# Designing a nanobody against a Chryseobacterium DUF3781 protein

An arginine projects from a strand of the target, a DUF3781 domain-containing protein from Chryseobacterium. Nearby helices and loops complete the site, which the binder, a nanobody, meets with its three CDR loops and part of its framework.

Target sequence: MKKNSNTSPELIALTGKTKKEIISILGNKYSENPEGSMIYATRIFFTTKKMFIIFNDHDIVEIVYTE

Starting nanobody: QVQLVESGGGMVQPGGSLRLSCAASGFTGKNNLESWVRRAPGKGPEWVSTIIIVNGSTYYADSVKGRFTISRDNAKNTLYLQMNSLKPEDTALYYCARLDSDEERPELVYYWGQGTQVTVSS

Computed backbone of the complex, before any changes:
């Protein structure tokens, strides 16, 4: 089953959360893009990918995707 | 060796109930969240429900709210989906998914089961 589409359905519950809440759920081992997005390194089987957490102008998670 | 094994699927009539289980074994990382995702024939994956492990919060797709309940038995390391008032549109292959973190490494790790089939037909 392919899970690297534009939306990561298993992660949709992370939308609507603050950065502080994301850190409480996923931990603090992330990096940041200059625009403020959070990036977690992820692994599924033998493939490494990145989880991107994109915030809106109110610092609320708007989109979560993996690529 | 880690495994997620779904079970509890089957054929039921509309209005019936089923309880899906997702038994986890062999995991050593910290469980962050678990989700149910379903795939109907010819369609892409559809999110069903998520439980956030740190605080126990639960979330549901609008299409299943009031009918499905996600829960977890921590002692058995098993995730459940109680499905009531089933409809033909709930027919799908149901997968559990789990996202873990490792204190020793930076990566979050995705795990998926192989799925259990739910068929709702008259």
């Amino acid at each position: 089953m392919k899970k690297n589409s534009n939306t990561s359905p298993e992660l949709i519950a992370l939308t609507g959360k603050t950065k502080k809440e994301i850190i409480s759920i996923l931990g603090n081992k992330y990096s940041e893009n200059p625009e403020g997005s959070m990036i977690y390194a992820t692994r599924i089987f033998f493939t490494t990918k990145k989880m991107f957490i994109i915030f809106n102008d109110h610092d609320i998670v708007e989109i979560v995707y993996t690529e | 060796q880690v495994q997620l094994v779904e079970s509890g699927g089957g054929m039921v009539q509309p209005g019936g109930s089923l309880r899906l289980s997702c038994a986890a074994s062999g995991f050593t990382g910290k469980n962050n969240l678990e989700s149910w995702v379903r795939r109907a024939p010819g369609k892409g994956p559809e999110w069903v429900s998520t439980i956030i492990i740190v605080n126990g919060s639960t979330y549901y797709a609008d299409s299943v709210k009031g009918r499905f309940t996600i829960s977890r038995d921590n002692a058995k390391n098993t995730l459940y989906l109680q499905m009531n008032s089933l409809k033909p549109e709930d027919t799908a292959l149901y997968y559990c998914a789990r996202l873990d973190s490792d204190e020793e490494r930076p990566e979050l790790v995705y795990y998926w089961g192989q799925g259990t089939q739910v068929t709702v037909s008259s």

All structures and binding outcomes here are computed predictions, not experimental measurements. Numbering is sequential along each chain, and residues belong to the nanobody unless marked as the target's. Each variant is made from the running best, and its mutations carry forward only if it takes that place.

1. Does Leu108→Ser improve recognition of the target? No, predicted recognition worsens greatly. In CDR3, Leu108 rests against target Leu26, Tyr40 and Met51. Serine keeps the backbone hydrogen bonds to target Ala41 and Arg43 but loses that packing, suggesting that this hydrophobic patch needs filling.

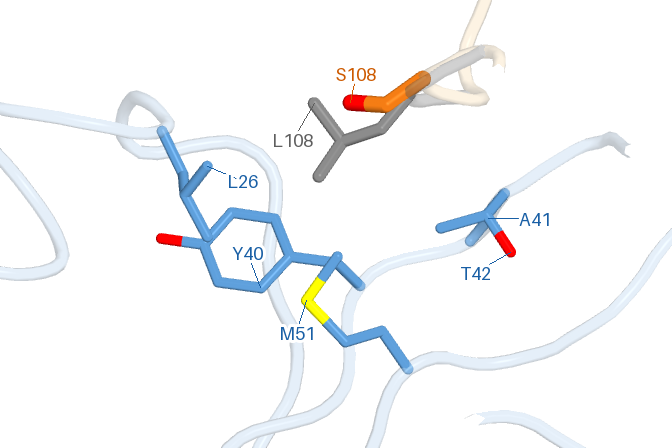
Leu108→Ser, with the old side chain gray, the new one orange, and target Leu26, Tyr40 and Met51 blue. Here and below, any dashes link polar atoms that lie close in one sampled model; a bond that most other predictions lack is treated as absent in the text.

2. How does Ser35→His/Thr50→Tyr compare with the running best? It is predicted to underperform. Tyr50 in CDR2 adds contact with target Ile12 and a hydrogen bond to the backbone of target Ala13. In CDR1, however, His35 loses serine's hydrogen bond to the backbone of target Glu10. Either larger side chain could be responsible.

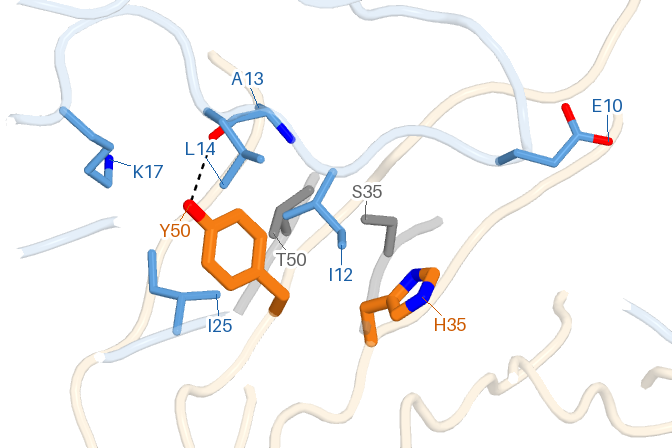
Ser35→His/Thr50→Tyr beside target Glu10, Ile12 and Ala13.

3. Would Arg105→Asp be preferred for engaging the target? No, neither design is predicted to bind better. This CDR3 mutation removes a positive charge near target Arg43, which gains a salt bridge with Glu107, but it gives up a backbone hydrogen bond to target Lys29. The effects may cancel.

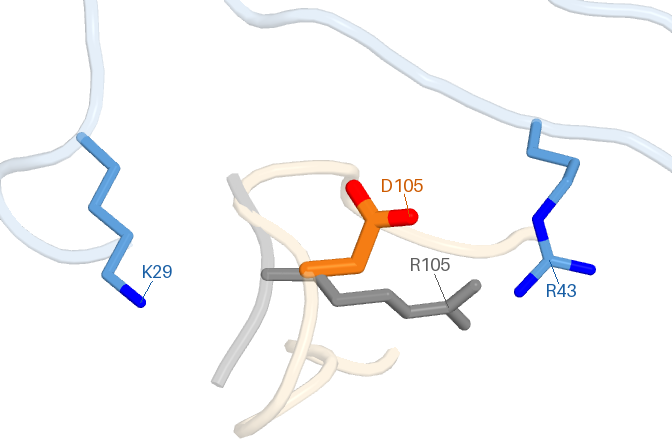
Arg105→Asp with target Lys29 and Arg43.

4. Would Ser35→Asp/Leu108→Val disrupt binding? Yes, modelled binding weakens. Asp35 loses the hydrogen bond to target Glu10 and brings a like charge toward it. The shorter Val108 touches target Tyr40 and Thr42 but no longer reaches target Leu26 or Met51. Both losses plausibly matter.

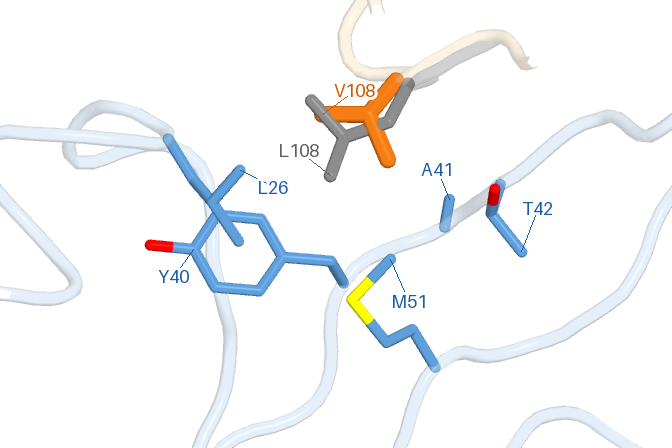
Leu108→Val among target Leu26, Tyr40, Thr42 and Met51.

5. Does the Leu99→Thr/Ser101→Arg variant hold the target more tightly? Seemingly not; its predicted grip loosens sharply. Both original CDR3 residues graze target Leu26, and Leu99 also lies near target Leu11 and Met51. Added polarity and charge may suit these oily neighbours poorly, but the variant cannot be placed reliably enough to tell.

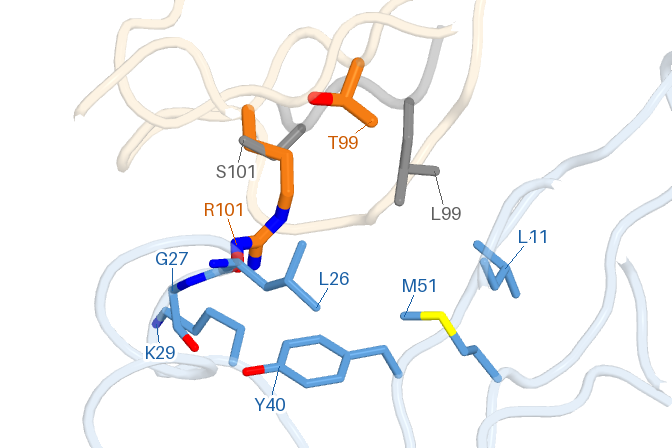
Leu99→Thr/Ser101→Arg near target Leu11, Leu26 and Met51.

6. Is Thr50→Arg/Leu99→Tyr likely to make the binder stickier? No, it is expected to be far less sticky. Thr50 sits against target Ala13, while Leu99 borders the hydrophobic patch. Crowding by either replacement is conceivable, though no dependable binding arrangement emerges to show it.

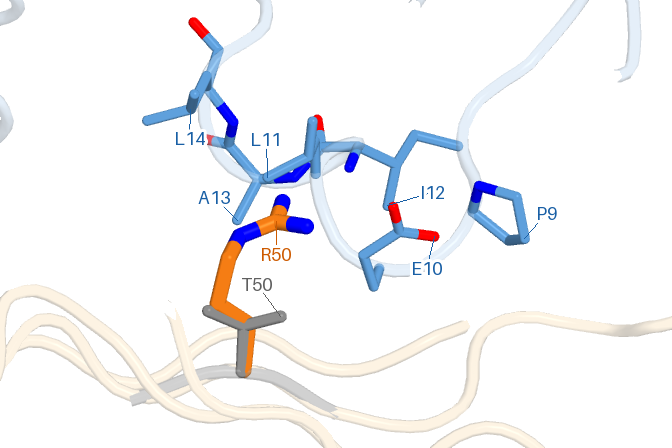
Thr50→Arg, overlaid on the earlier design's pose, near target Ile12 and Ala13.

7. Does Asn32→Thr/Pro106→Ala confer improved recognition? Yes, predicted recognition improves, and this becomes the running best. Thr32 in CDR1 keeps asparagine's contacts with target Ile25 and Leu26. Ala106 settles against target Lys29, which proline only brushed, and Glu107 gains a salt bridge to target Arg43. Removing proline may let CDR3 relax, although this variant does not separate the mutations.

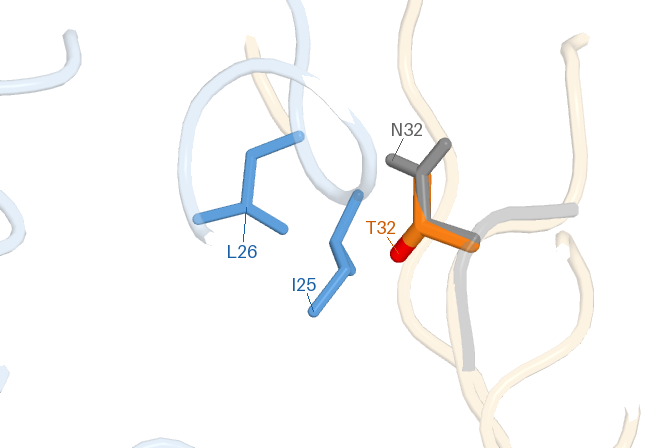
Asn32→Thr beside target Ile25 and Leu26.

8. How does Leu99→Ile/Val109→Trp fare against the running best? It is predicted to fall far behind. Leu99 now lies against target Met51, a contact isoleucine loses. Trp109 meets target Arg43 just as valine did, and the Ser35 hydrogen bond disappears. Altered branching or added bulk in CDR3 may shift how the binder sits.

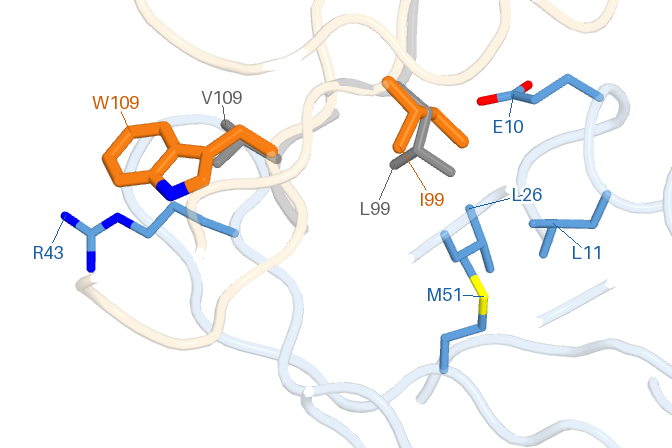
Leu99→Ile/Val109→Trp with target Glu10, Arg43 and Met51.

9. Would Asp102→Gln be preferred over the running best? No, the running best is predicted to bind better. Asp102 in CDR3 only skims target Arg43, and glutamine makes no lasting contact. The Ser35 hydrogen bond goes, as does Leu99's contact with target Met51. The negative charge may help position the loop, but the local contacts explain little.

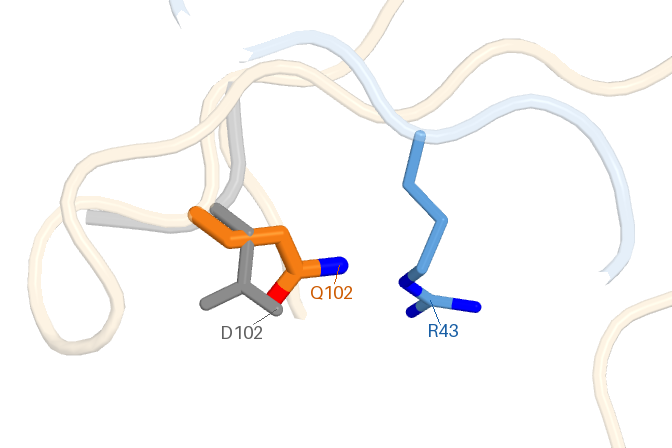
Asp102→Gln near target Arg43.

10. Would Gly29→Phe/Glu103→Asp disrupt binding? No, it enhances predicted binding and becomes the running best. Neither old residue makes steady contact, while Phe29 in CDR1 grazes target Arg43 and Asp103 in CDR3 grazes target Lys29. Asp102 gains a salt bridge to target Arg43, so the benefit may be indirect and could come from either mutation.

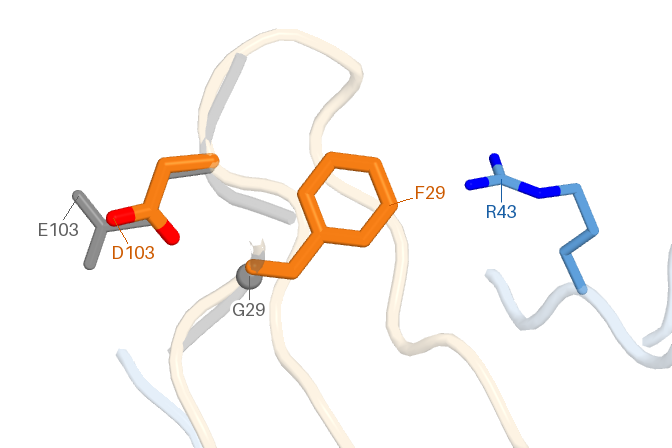
Gly29→Phe/Glu103→Asp with target Arg43.

11. Does the Tyr59→Gln/Val109→Glu variant hold on more tightly? Seemingly not; its modelled grip loosens. Glu109 adds a salt bridge to target Arg43. In CDR2, Gln59 trades tyrosine's hydrogen bond to target Lys17 for one to the backbone of target Ala13. Ser35 and Tyr110 each lose a hydrogen bond, and these losses may outweigh the new charge pair.

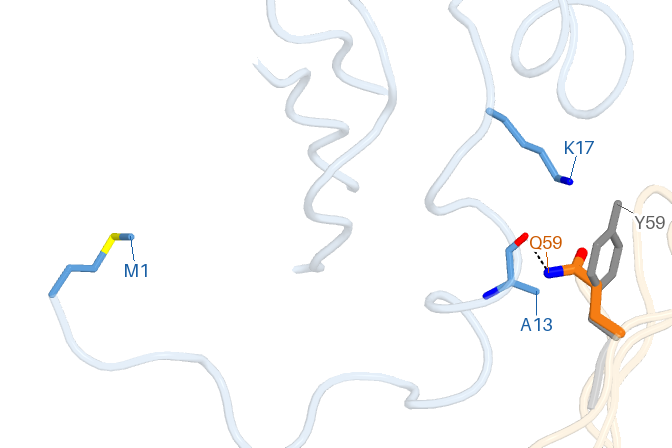
Tyr59→Gln beside target Met1, Ala13 and Lys17.

12. Is Tyr110→Leu likely to make the binder stickier? Yes, it is predicted to be stickier and becomes the running best. In CDR3, leucine keeps the packing with target Glu10 and Ile44 and the backbone pairing with target Arg43. It sheds tyrosine's side-chain hydrogen bonds and its contacts with target Leu11, Thr42, Met51 and Thr66. Lost contacts do not explain a gain; perhaps the smaller side chain fits with less strain.

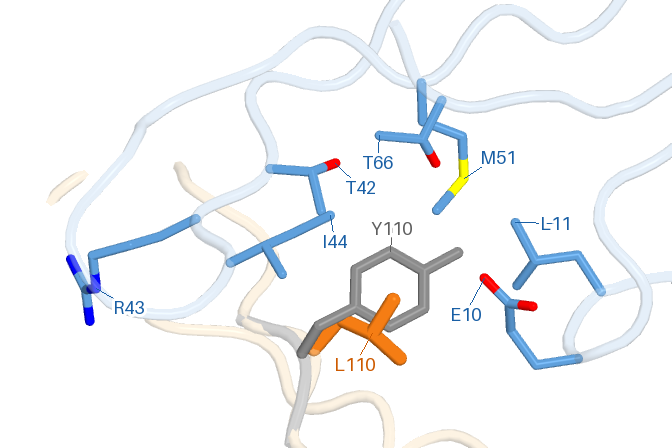
Tyr110→Leu among target Glu10, Arg43, Ile44 and Thr66.

13. Does Phe29→Tyr improve recognition? No, predicted recognition is essentially unaffected. Tyrosine forms a hydrogen bond to target Arg43, which phenylalanine scarcely reached. That bond may merely replace one with water.

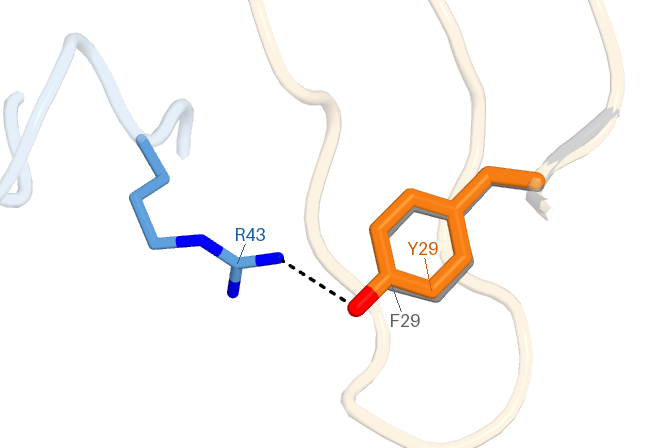
Phe29→Tyr beside target Arg43.

14. How does Glu107→Val compare with the running best? It is predicted to roughly match it. This CDR3 position keeps its contact with target Ala41, loses the salt bridge to target Arg43 and picks up target Thr42. The added packing may offset the lost attraction.

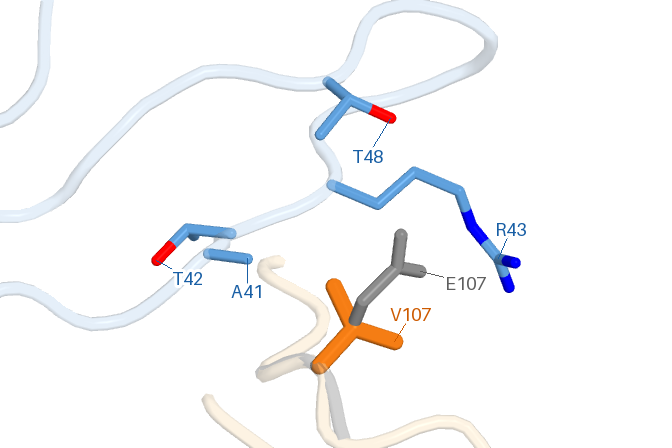
Glu107→Val with target Ala41, Thr42 and Arg43.

15. Would Glu107→Leu be preferred for engaging the target? No, computed binding is about equal. Leucine also forfeits the salt bridge, lying instead along target Ala41, Thr42 and Arg43. Together with valine, it suggests that this position needs no charge.

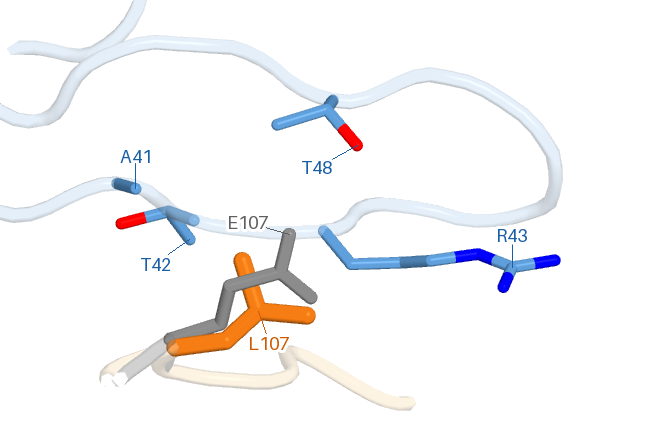
Glu107→Leu with target Ala41, Thr42 and Arg43.

16. Would Thr50→Ile/Ala106→Ser disrupt binding? Yes, predicted binding is severely disrupted. Ile50 reaches target Ile12 as well as target Ala13, Ser106 stays against target Lys29, and Thr32 slips off target Ile25. These modest changes do not account for so large a drop or show which mutation causes it.

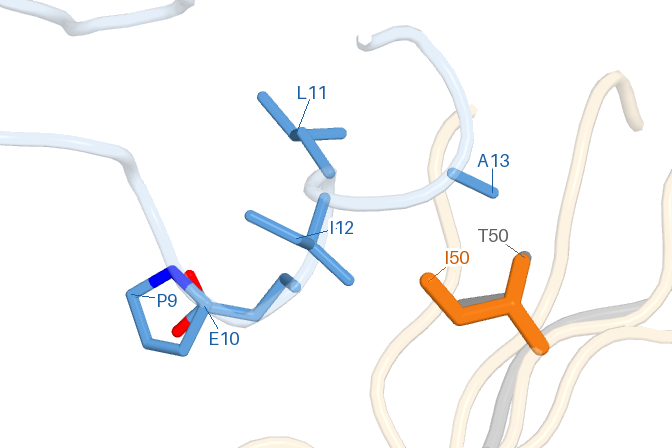
Thr50→Ile near target Ile12 and Ala13.

17. Does the Thr32→Asn variant hold on more tightly? Seemingly not; its predicted grip stays similar. Restoring asparagine keeps contact with target Ile25 and adds target Leu26. This hints that Pro106→Ala drove the gain in variant 7, although other positions have changed since.

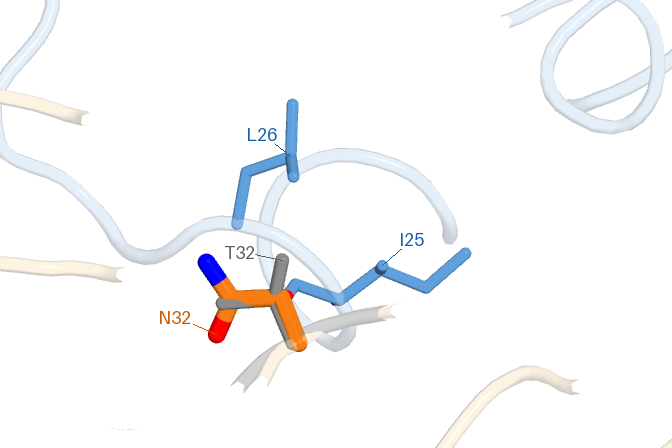
Thr32→Asn beside target Ile25 and Leu26.

18. Is Thr50→Phe/Val109→Asp likely to make the binder stickier? No, it is expected to be much less sticky. Phe50 adds contact with target Ile12, but Asp109, despite its complementary charge, loses valine's packing against target Arg43. Ser35 also lets go of target Glu10. Either the bulk at 50 or the lost packing at 109 could unsettle the interface.

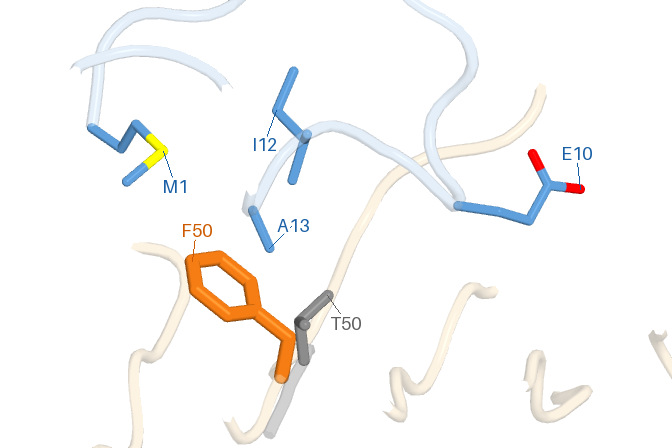
Thr50→Phe near target Glu10, Ile12 and Ala13.

19. Does Ser35→Trp/Val54→Tyr confer improved recognition? No, predicted recognition worsens. Tyr54 in CDR2 keeps contact with target Ile25 and extends to target Ser24. Trp35 touches target Glu10 without serine's hydrogen bond, and framework Val37 parts from target Pro9 and Glu10. The large indole may wedge these surfaces apart, though its effect is not isolated.

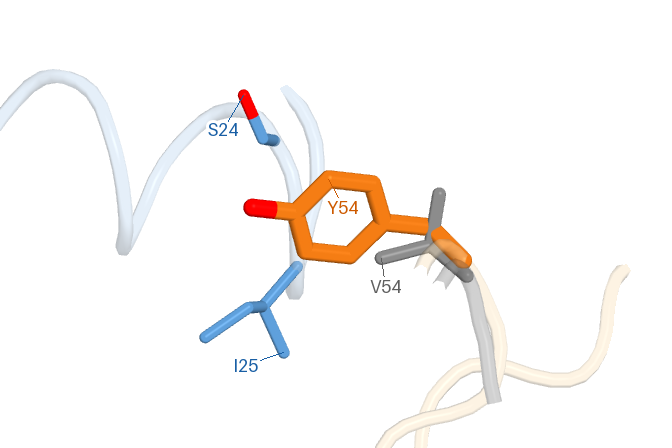
Val54→Tyr beside target Ser24 and Ile25.

The overall best is variant 12, which carries Gly29→Phe/Asn32→Thr/Glu103→Asp/Pro106→Ala/Tyr110→Leu. It is predicted to bind far better than the starting nanobody, and its interface is modelled with confidence.

Final nanobody: QVQLVESGGGMVQPGGSLRLSCAASGFTFKNTLESWVRRAPGKGPEWVSTIIIVNGSTYYADSVKGRFTISRDNAKNTLYLQMNSLKPEDTALYYCARLDSDDERAELVLYWGQGTQVTVSS

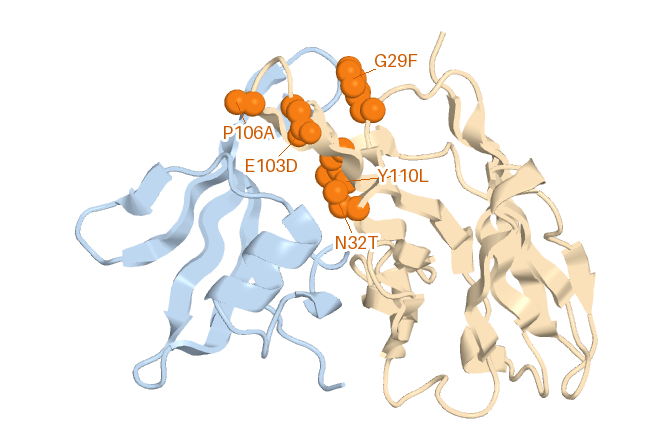
The final complex, with the target pale blue, the binder pale orange and the side chains that differ from the start as orange spheres.

The predictions favor a binder whose CDR3 pairs its backbone with target Ala41 and Arg43 through positions 108 and 110. Leucine suits both: at 108 it reaches the patch formed by target Leu26, Tyr40 and Met51, and at 110 it outperforms tyrosine. Aspartate is preferred to glutamine at 102, near target Arg43. Ala106 and the Phe29/Asp103 pair are worth keeping, though their individual contributions are uncertain. Positions 32, 105 and 107 tolerate the alternatives tried.

Around target Glu10 and Ala13, the predictions favor small polar residues, Ser35 and Thr50, and every variant seen to lose the Ser35 hydrogen bond fares worse. Aliphatic Leu99 and Val109 also look best left alone, although all four positions are tested only in paired mutations. The changes to avoid are shortening Leu108, adding bulk at 35 or 50, and sacrificing existing contacts for one more bond to target Arg43.